The target is a flavin reductase like domain-containing protein, and the sequence may be only one domain of it: MTVDATALRSVLRAHPSGVTVLTAAGSDGPLGVTVTSFTSISAEPALVAVALADTSTTWTKMAHSEHFAIHLLGADQVATALRFATPGVDRFAPPTAWYSGPFDVPYLAACRGRLLCSRHSTVRLGDHHLLVGSVEQVEHGERGDGLVHRHGDLQPVTTPPPART

The binder is a 70-residue helical miniprotein, which began as: MLTFEELYEKLKKALFEDFIDNPEEMTKYLDEQYKEYSKEAKSEEEKEELNKVFNKLYDEWAEEYLKRRQ

Predicted complex (target, then binder):
Amino acid sequence: MTVDATALRSVLRAHPSGVTVLTAAGSDGPLGVTVTSFTSISAEPALVAVALADTSTTWTKMAHSEHFAIHLLGADQVATALRFATPGVDRFAPPTAWYSGPFDVPYLAACRGRLLCSRHSTVRLGDHHLLVGSVEQVEHGERGDGLVHRHGDLQPVTTPPPART
Amino acid sequence: MLTFEELYEKLKKALFEDFIDNPEEMTKYLDEQYKEYSKEAKSEEEKEELNKVFNKLYDEWAEEYLKRRQ
């Protein structure tokens, strides 16, 4: 018995996923793509993972890049998430604020957190690749609520009410 | 060249009238408009002001888009 893909997607759409942007240096300039499949794997060793579709242009062009960065987006970064999810946009042109980080990995100027990673392993799973990164540097950004993806849409996390005095 | 205030008002009108329900088309539109107007920004100060206008447009569009989808 196989699971119906429509039923699977229906169940998964309600699950909130954190919104991130993966960046890497490409031979023709900076690469970046919005990713909602980010997960932590292990603290010791420090490992994270993202899934990228086989058809992703960013995945194809970063195939030989040893390093990449994962940016955790804040609730106020819907526009950034859209730019890095939209085909055909010059994602690193203004108004995107970015600079070259270590190993020429593009760093977005704003984020809630950034992980500089090296490739640990890649596993092909169905029509996706699971990219596992060894985390080499961690940087905290400005504190605030994160951005989530749910029901096919981007949503800021609602700040909980203050605790009673 | 339009003043930066005139540019902001022109593009905001287009975004909210023509692109409020289509994030992909909005993003492509602003990308194309930035490329066009950046050719006219001759000083670093003008480039900085242009970037402020476009950042503001993106932020205001996103805020309205999210508000409508509650």
């Amino acid at each position: 018995m196989t699971v119906d893909a429509t039923a699977l997607r229906s169940v998964l759409r309600a699950h909130p996923s954190g919104v991130t942007v993966l960046t890497a240096a490409g031979s023709d300039g900076p690469l970046g793509v919005t990713v909602t499949s980010f997960t932590s794997i292990s603290a010791e060793p420090a490992l994270v993972a993202v899934a990228l579709a086989d058809t992703s242009t960013t995945w194809t062009k970063m195939a030989h890049s040893e390093h990449f960065a994962i940016h955790l987006l804040g609730a106020d970064q819907v526009a950034t998430a859209l730019r890095f999810a939209t085909p055909g946009v010059d994602r690193f042109a203004p108004p995107t604020a970015w600079y070259s980080g270590p190993f020429d990995v593009p760093y977005l100027a704003a984020c809630r957190g950034r992980l500089l990673c090296s490739r640990h392993s890649t596993v092909r799973l169905g029509d996706h690749h699971l990219l596992v990164g060894s985390v080499e540097q961690v940087e905290h950004g400005e504190r605030g609520d994160g951005l989530v993806h749910r029901h096919g849409d981007l949503q800021p996390v609602t700040t909980p009410p203050p605790a009673r005095t | 060249m339009l003043t930066f205030e005139e540019l902001y008002e022109k593009l905001k009108k287009a975004l909210f009238e023509d692109f409020i329900d289509n994030p992909e088309e909005m993003t492509k539109y602003l990308d194309e408009q930035y490329k066009e107007y950046s050719k006219e920004a001759k000083s670093e100060e003008e480039k900085e002001e242009l970037n402020k206008v476009f950042n503001k447009l993106y932020d205001e569009w996103a805020e309205e888009y999210l508000k409508r989808r509650q």

The structures, and the judgments of better or worse binding drawn from them, were all computed; nothing here was measured.

In the starting model, two binder helices lay against a target surface made of a helix (Val78, Ala79, Leu82, Arg83) and the loops after it (Thr86, Val89, Pro94, Pro95). From the binder's helix 2, Pro23 met Leu82, Thr27 met Arg83, Thr86 and Val89, Lys28 met Thr86, Asp31 met Val89, and Tyr34 met Pro94. From helix 3, Tyr58 covered Ala79, Arg83 and Pro95 and hydrogen-bonded to Arg83, Trp61 met Leu82, and Ala62 and Leu66 met Val78. Each step below altered the best design so far.

The first step was A62K, on helix 3 of the binder, where the small Ala62 rested against the target's Val78. The substitution was predicted to weaken binding to the target, and by a wide margin. The model could not place the variant with confidence, so no new contacts can be read. A likely reason is that a long, charged side chain suits neither the space nor the greasy character beside Val78. The starting design was kept.

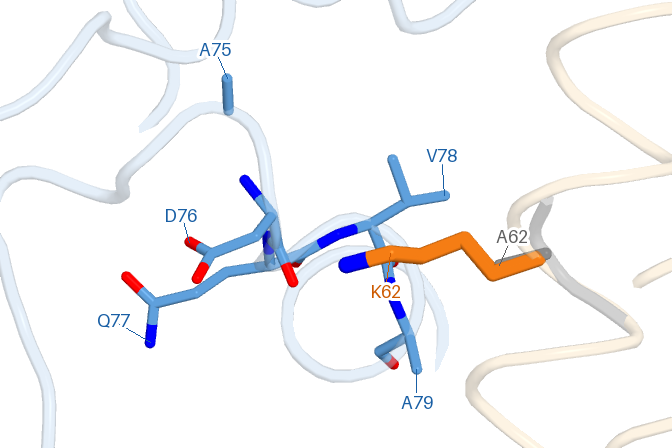
A62K, with the variant laid onto the earlier design's pose, near target residues Val78 and Ala79; the old side chain is gray, the new one orange and the target's residues blue. Each close-up shows one of several predicted models, with close polar atoms joined by dashes; the text follows the consensus of the predictions, so the two can differ.

The second step paired D31S with R69K. Asp31, on helix 2, lay against the target's Val89; Arg69, near the end of helix 3, had no steady contact. Carrying both, the binder was expected to attach less firmly. The complex was not modelled reliably. Serine is shorter than aspartate and uncharged, which may have cost something at the loop, but the two changes cannot be separated. Neither was carried forward.

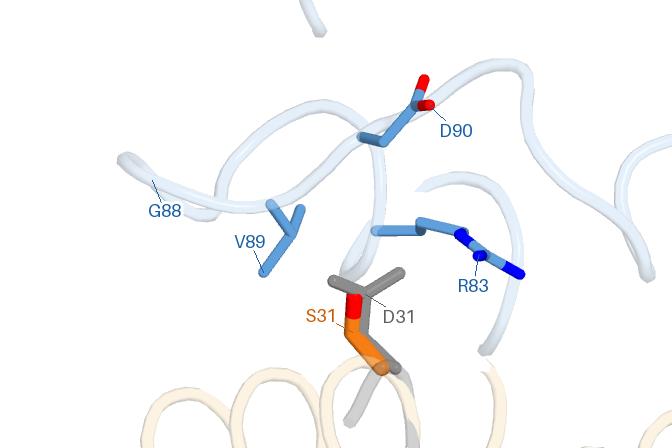
D31S beside target residues Arg83, Gly88, Val89 and Asp90.

Next came K35R with Y58F. Lys35, on helix 2, only grazed the target's Asp90, while Tyr58 held its place over Ala79, Arg83 and Pro95. For the binder in complex with the target, this pair was a predicted affinity-reducing change, and it was dropped. No trustworthy pose emerged. Phenylalanine keeps the ring but lacks the hydroxyl, so the lost hydrogen bond to Arg83 is a plausible cause, though K35R may have contributed.

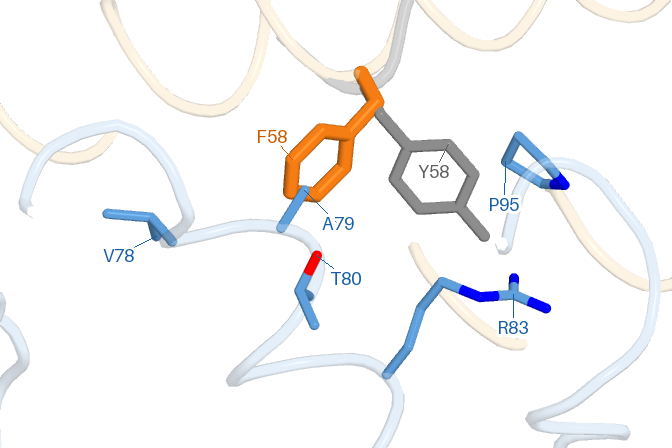
Y58F, with the variant laid onto the earlier design's pose, near target residues Ala79, Arg83 and Pro95.

The same two positions changed again in K35E with Y58W, starting from the same lysine and tyrosine. The pair seemed to hurt predicted binding badly, and the best design so far stood. Its placement was too uncertain to interpret. Glutamate would put a negative charge near Asp90, and tryptophan is bulkier than tyrosine; either could be to blame.

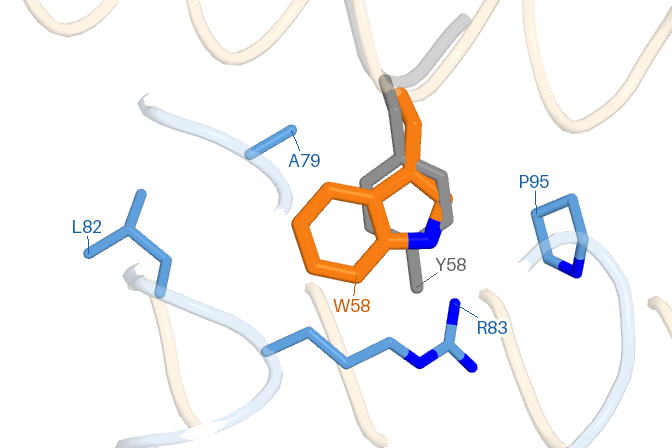
Y58W near target residues Ala79, Leu82, Arg83 and Pro95.

K35I then tested position 35 alone, replacing the lysine that grazed Asp90. Against the best design so far, it likely lost on binding, heavily, and was set aside. The model gave no dependable contacts. Isoleucine removes a positive charge close to an acidic target residue, which may matter, though so slight a contact hardly accounts for so large a drop.

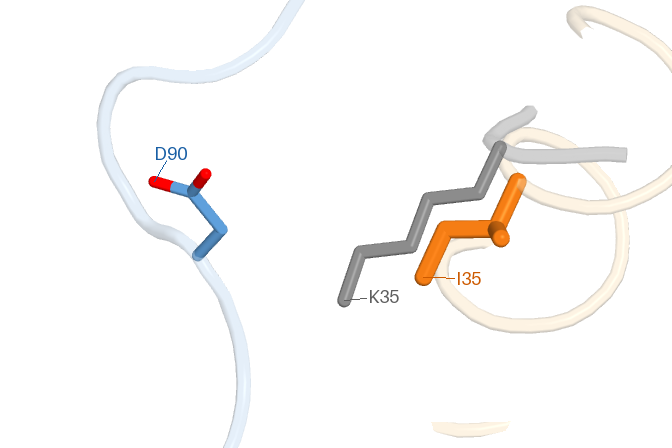
K35I beside the target's Asp90.

K35L put another uncharged, oily side chain at the same place, again in exchange for the lysine near Asp90. This too was predicted to weaken binding to the target greatly, and Lys35 stayed. Again the pose was unreliable. The result fits the same tentative reading: this edge of the site does not reward replacing charge with grease.

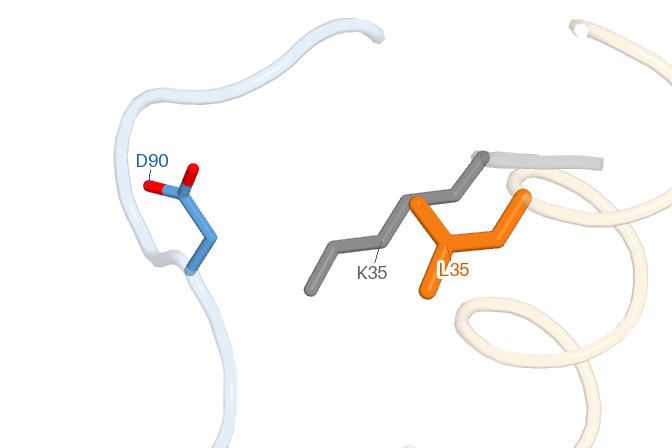
K35L beside the target's Asp90.

R69Y returned to the end of helix 3, where Arg69 had no lasting partner. Carrying it, the binder was predicted to attach with about equal firmness, so the substitution was not adopted. This time the pose could be read: Tyr69 lay against the target's Asp153, binder Tyr65 hydrogen-bonded to Asp153, and binder Asn55 met Pro95. An aromatic ring gains little from an acidic partner, which may be why the added contacts brought no clear benefit.

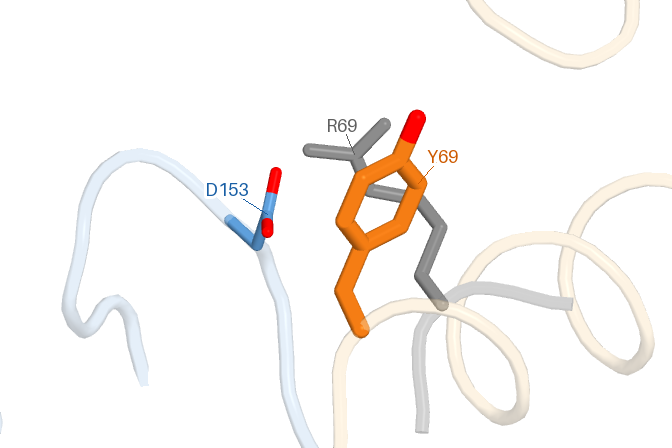
R69Y beside the target's Asp153.

The next step combined E24M and A62T. Glu24, on helix 2, lightly brushed Thr86 and Pro87; Ala62 sat on Val78. For the binder in complex with the target, the double variant was a predicted affinity-reducing change, and it was discarded. The modelled interface was not firm enough to describe. Threonine is larger and more polar than alanine, a possible problem against Val78, but E24M could equally have done the harm.

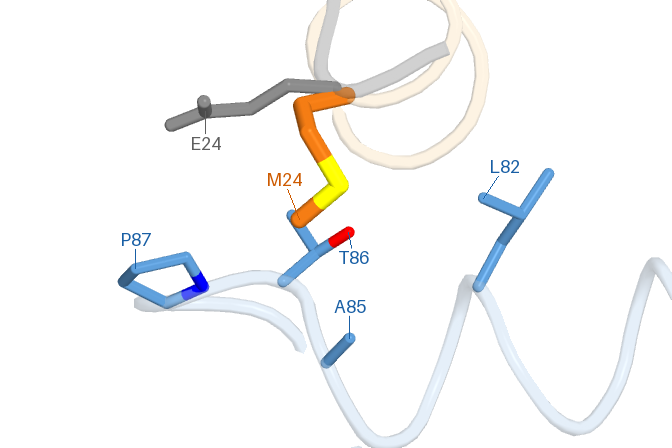
E24M, with the variant laid onto the earlier design's pose, near target residues Thr86 and Pro87.

P23I changed the start of the contact surface on helix 2, where Pro23 lay against the target's Leu82. The substitution seemed to hurt a great deal in the predictions, and Pro23 was retained. No settled arrangement was found. Isoleucine is also hydrophobic, so the contact with Leu82 does not by itself explain the loss.

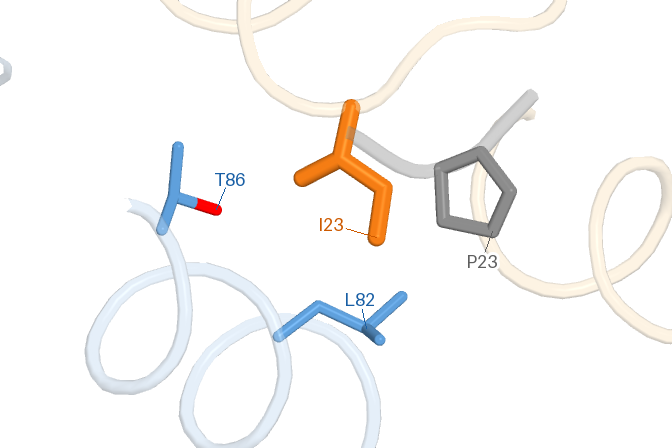
P23I near target residues Leu82 and Thr86.

Y34N replaced an aromatic residue on helix 2 that covered the target's Pro94. Against the best design so far, it likely won on binding, and it became the new best. Asn34 hydrogen-bonded to the backbone of Pro94. Elsewhere, binder Asn55 now met Pro95, and Tyr65 both touched and hydrogen-bonded to Asp153. The polar amide's new bond may have offset the lost ring, with the other contacts helping.

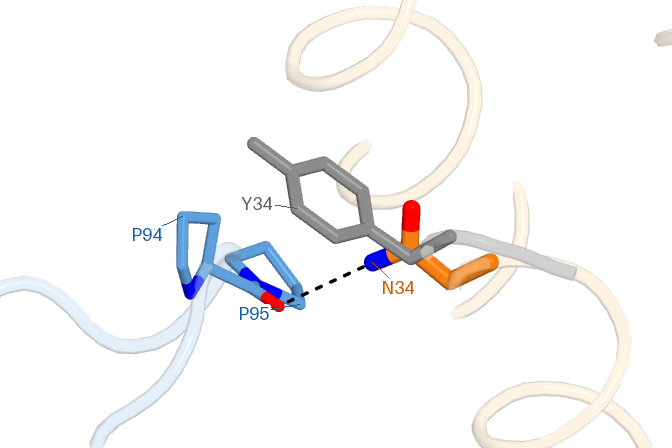
Y34N beside target residues Pro94 and Pro95.

K28G, made on that improved design, removed the side chain of Lys28, which lay along the target's Thr86 from helix 2. It was predicted to weaken binding to the target severely and was rejected. The variant had no reliable pose. Glycine has no side chain to cover Thr86, and it also tends to loosen helices; both may have counted.

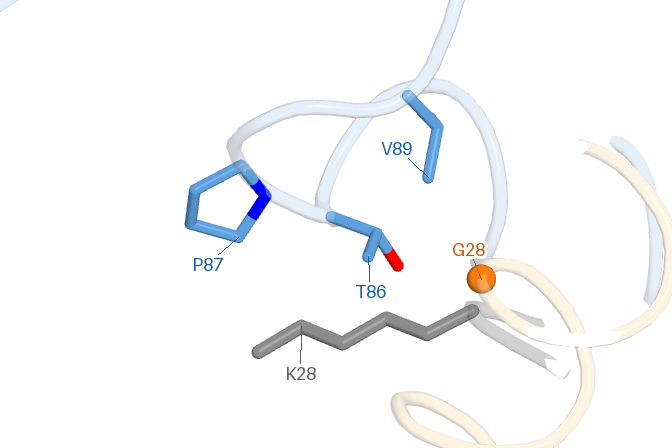
K28G near target residues Thr86, Pro87 and Val89.

Y58D brought a single change to Tyr58, still resting on Ala79, Arg83 and Pro95 and hydrogen-bonded to Arg83. Carrying it, the binder was expected to attach far less firmly, and the tyrosine stayed. The contacts could not be resolved. Aspartate could in principle attract Arg83, but it has no ring to cover Ala79 and Pro95, which probably matters more.

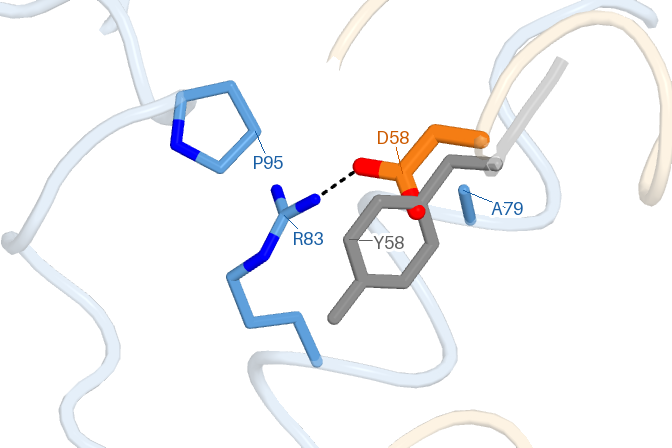
Y58D near target residues Ala79, Arg83 and Pro95.

T27I addressed the middle of helix 2, where Thr27 touched Arg83 and Thr86. For the binder in complex with the target, it was a predicted affinity-enhancing change, and a large one, so it was carried forward. Ile27 reached Leu82, Arg83, Thr86 and Val89. Asp31 gained a salt bridge with Arg83, and Phe54 met Pro95, while Tyr58 no longer lay against Arg83. The larger, more hydrophobic side chain probably filled this spot better than threonine.

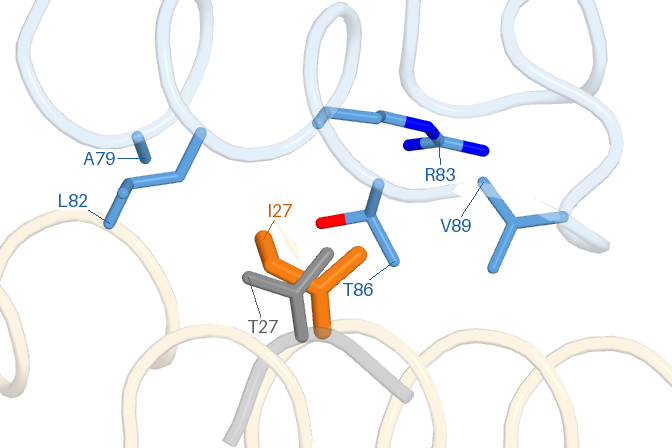
T27I among target residues Leu82, Arg83, Thr86 and Val89.

The next step joined N34Y to N55A. Asn34 was hydrogen-bonded to the backbone of Pro94, and Asn55, on helix 3, lay against Pro95. Together the substitutions seemed to help in the predictions, and both were kept. Tyr34 again covered Pro94, and Ala55 still met Pro95. Asp31 exchanged its salt bridge with Arg83 for a hydrogen bond to the backbone of Asp90, and Asn51 shifted from Pro95 to Pro94. Less polar surface facing the prolines is a reasonable explanation, but the pair's gain cannot be divided.

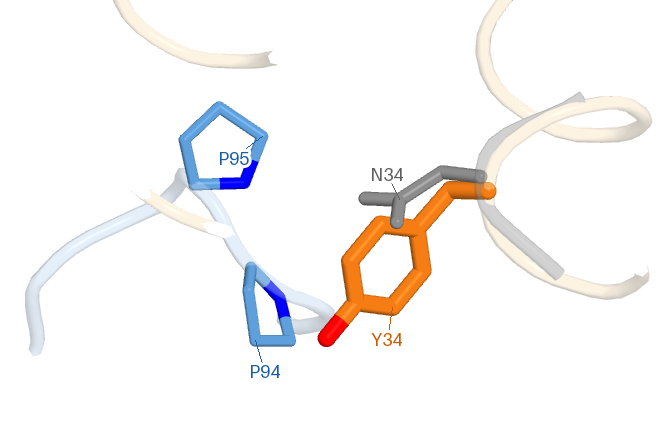
N34Y beside target residues Pro94 and Pro95.

D31E lengthened the acidic side chain that touched Val89 and hydrogen-bonded to the backbone of Asp90. Against the best design so far, it likely lost on binding, and Asp31 remained. Glu31 kept both contacts, and Ala62 gained one with Ala79, but Tyr65 no longer lay against Asp153. The extra length may fit less well, though the contacts only partly explain the result.

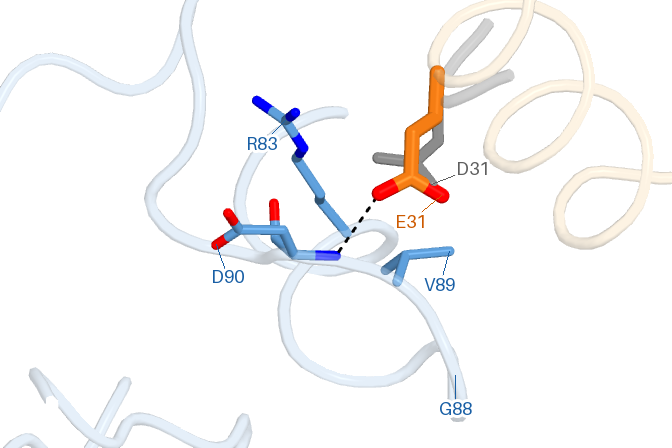
D31E near target residues Arg83, Gly88, Val89 and Asp90.

T3N and N51T were then made together. Thr3, in a binder loop, had no steady target contact; Asn51, on helix 3, met Pro94. The pair was predicted to strengthen binding to the target and was carried forward. Asn3 still touched nothing steadily, while Thr51 reached both Pro94 and Pro95. Threonine's methyl group may suit the prolines better than an amide, although T3N cannot be ruled out as a contributor.

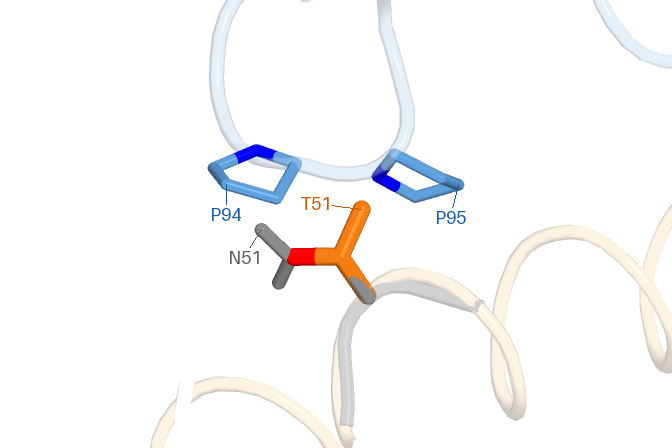
N51T beside target residues Pro94 and Pro95.

T51Q and A62L altered two contacts on helix 3: Thr51 with Pro94 and Pro95, and Ala62 with Val78. Carrying both, the binder was predicted to attach much less firmly, and neither was kept. No pose could be trusted. Glutamine is longer and more polar than threonine, and leucine bulkier than alanine, so either position may have been disturbed.

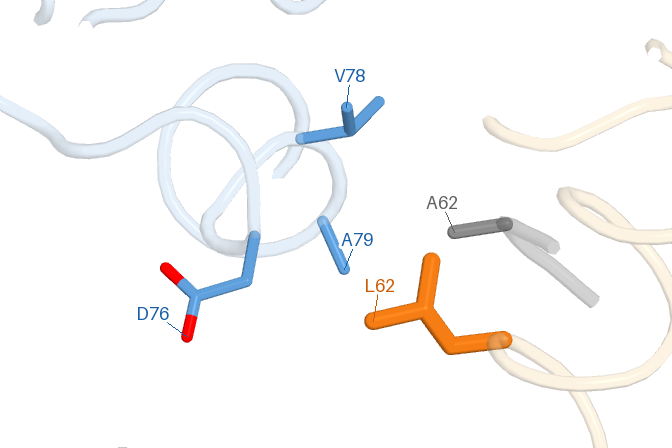
A62L near target residues Asp76, Val78 and Ala79.

The overall best was therefore the design carrying T3N, T27I, N51T and N55A, with tyrosine restored at position 34. It was predicted to bind far better than the starting design, with a confidently modelled interface: MLNFEELYEKLKKALFEDFIDNPEEMIKYLDEQYKEYSKEAKSEEEKEELTKVFAKLYDEWAEEYLKRRQ

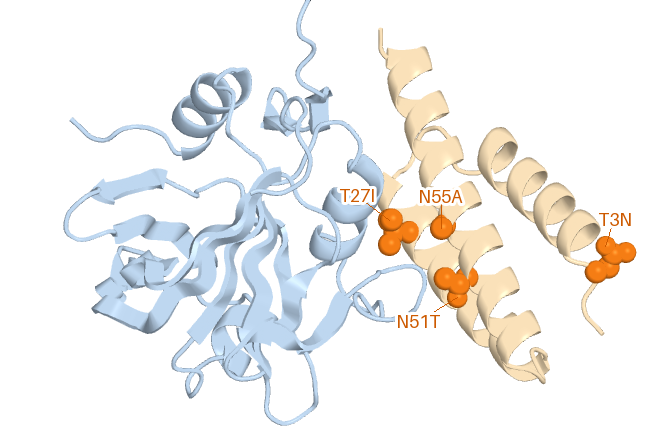
The whole final complex, with the target pale blue, the binder pale orange and the side chains that differ from the start shown as orange spheres.

The predictions favor a binder that presents two helices with mostly hydrophobic faces and a few well-placed polar groups. At the center, position 27 wants a branched, hydrophobic side chain such as isoleucine against Leu82, Arg83, Thr86 and Val89; this was the clearest single gain. Position 58 wants tyrosine, since phenylalanine, tryptophan and aspartate all accompanied losses, though only aspartate was tested alone. Position 62 seems to want something as small as alanine beside Val78: lysine failed alone, and threonine and leucine failed in pairs. Pro23 and Lys28 are best left in place, as are Trp61 and Leu66, which were never varied but cover Leu82 and Val78, with Leu66 also reaching Pro156.

Around Pro94 and Pro95, the best model used Tyr34, Thr51, Phe54 and Ala55, although asparagine at 34 also worked in an earlier background. Position 31 favors aspartate, which touches Val89 and hydrogen-bonds to the backbone of Asp90; glutamate was worse even with those contacts intact. Lysine is the safest choice at 35, near Asp90. At the far end, Tyr65 and Arg69 both engage Asp153, Arg69 through a salt bridge. What to avoid, on this evidence, is bulk or charge against Val78, oily side chains at position 35, and the loss of the ring at position 58.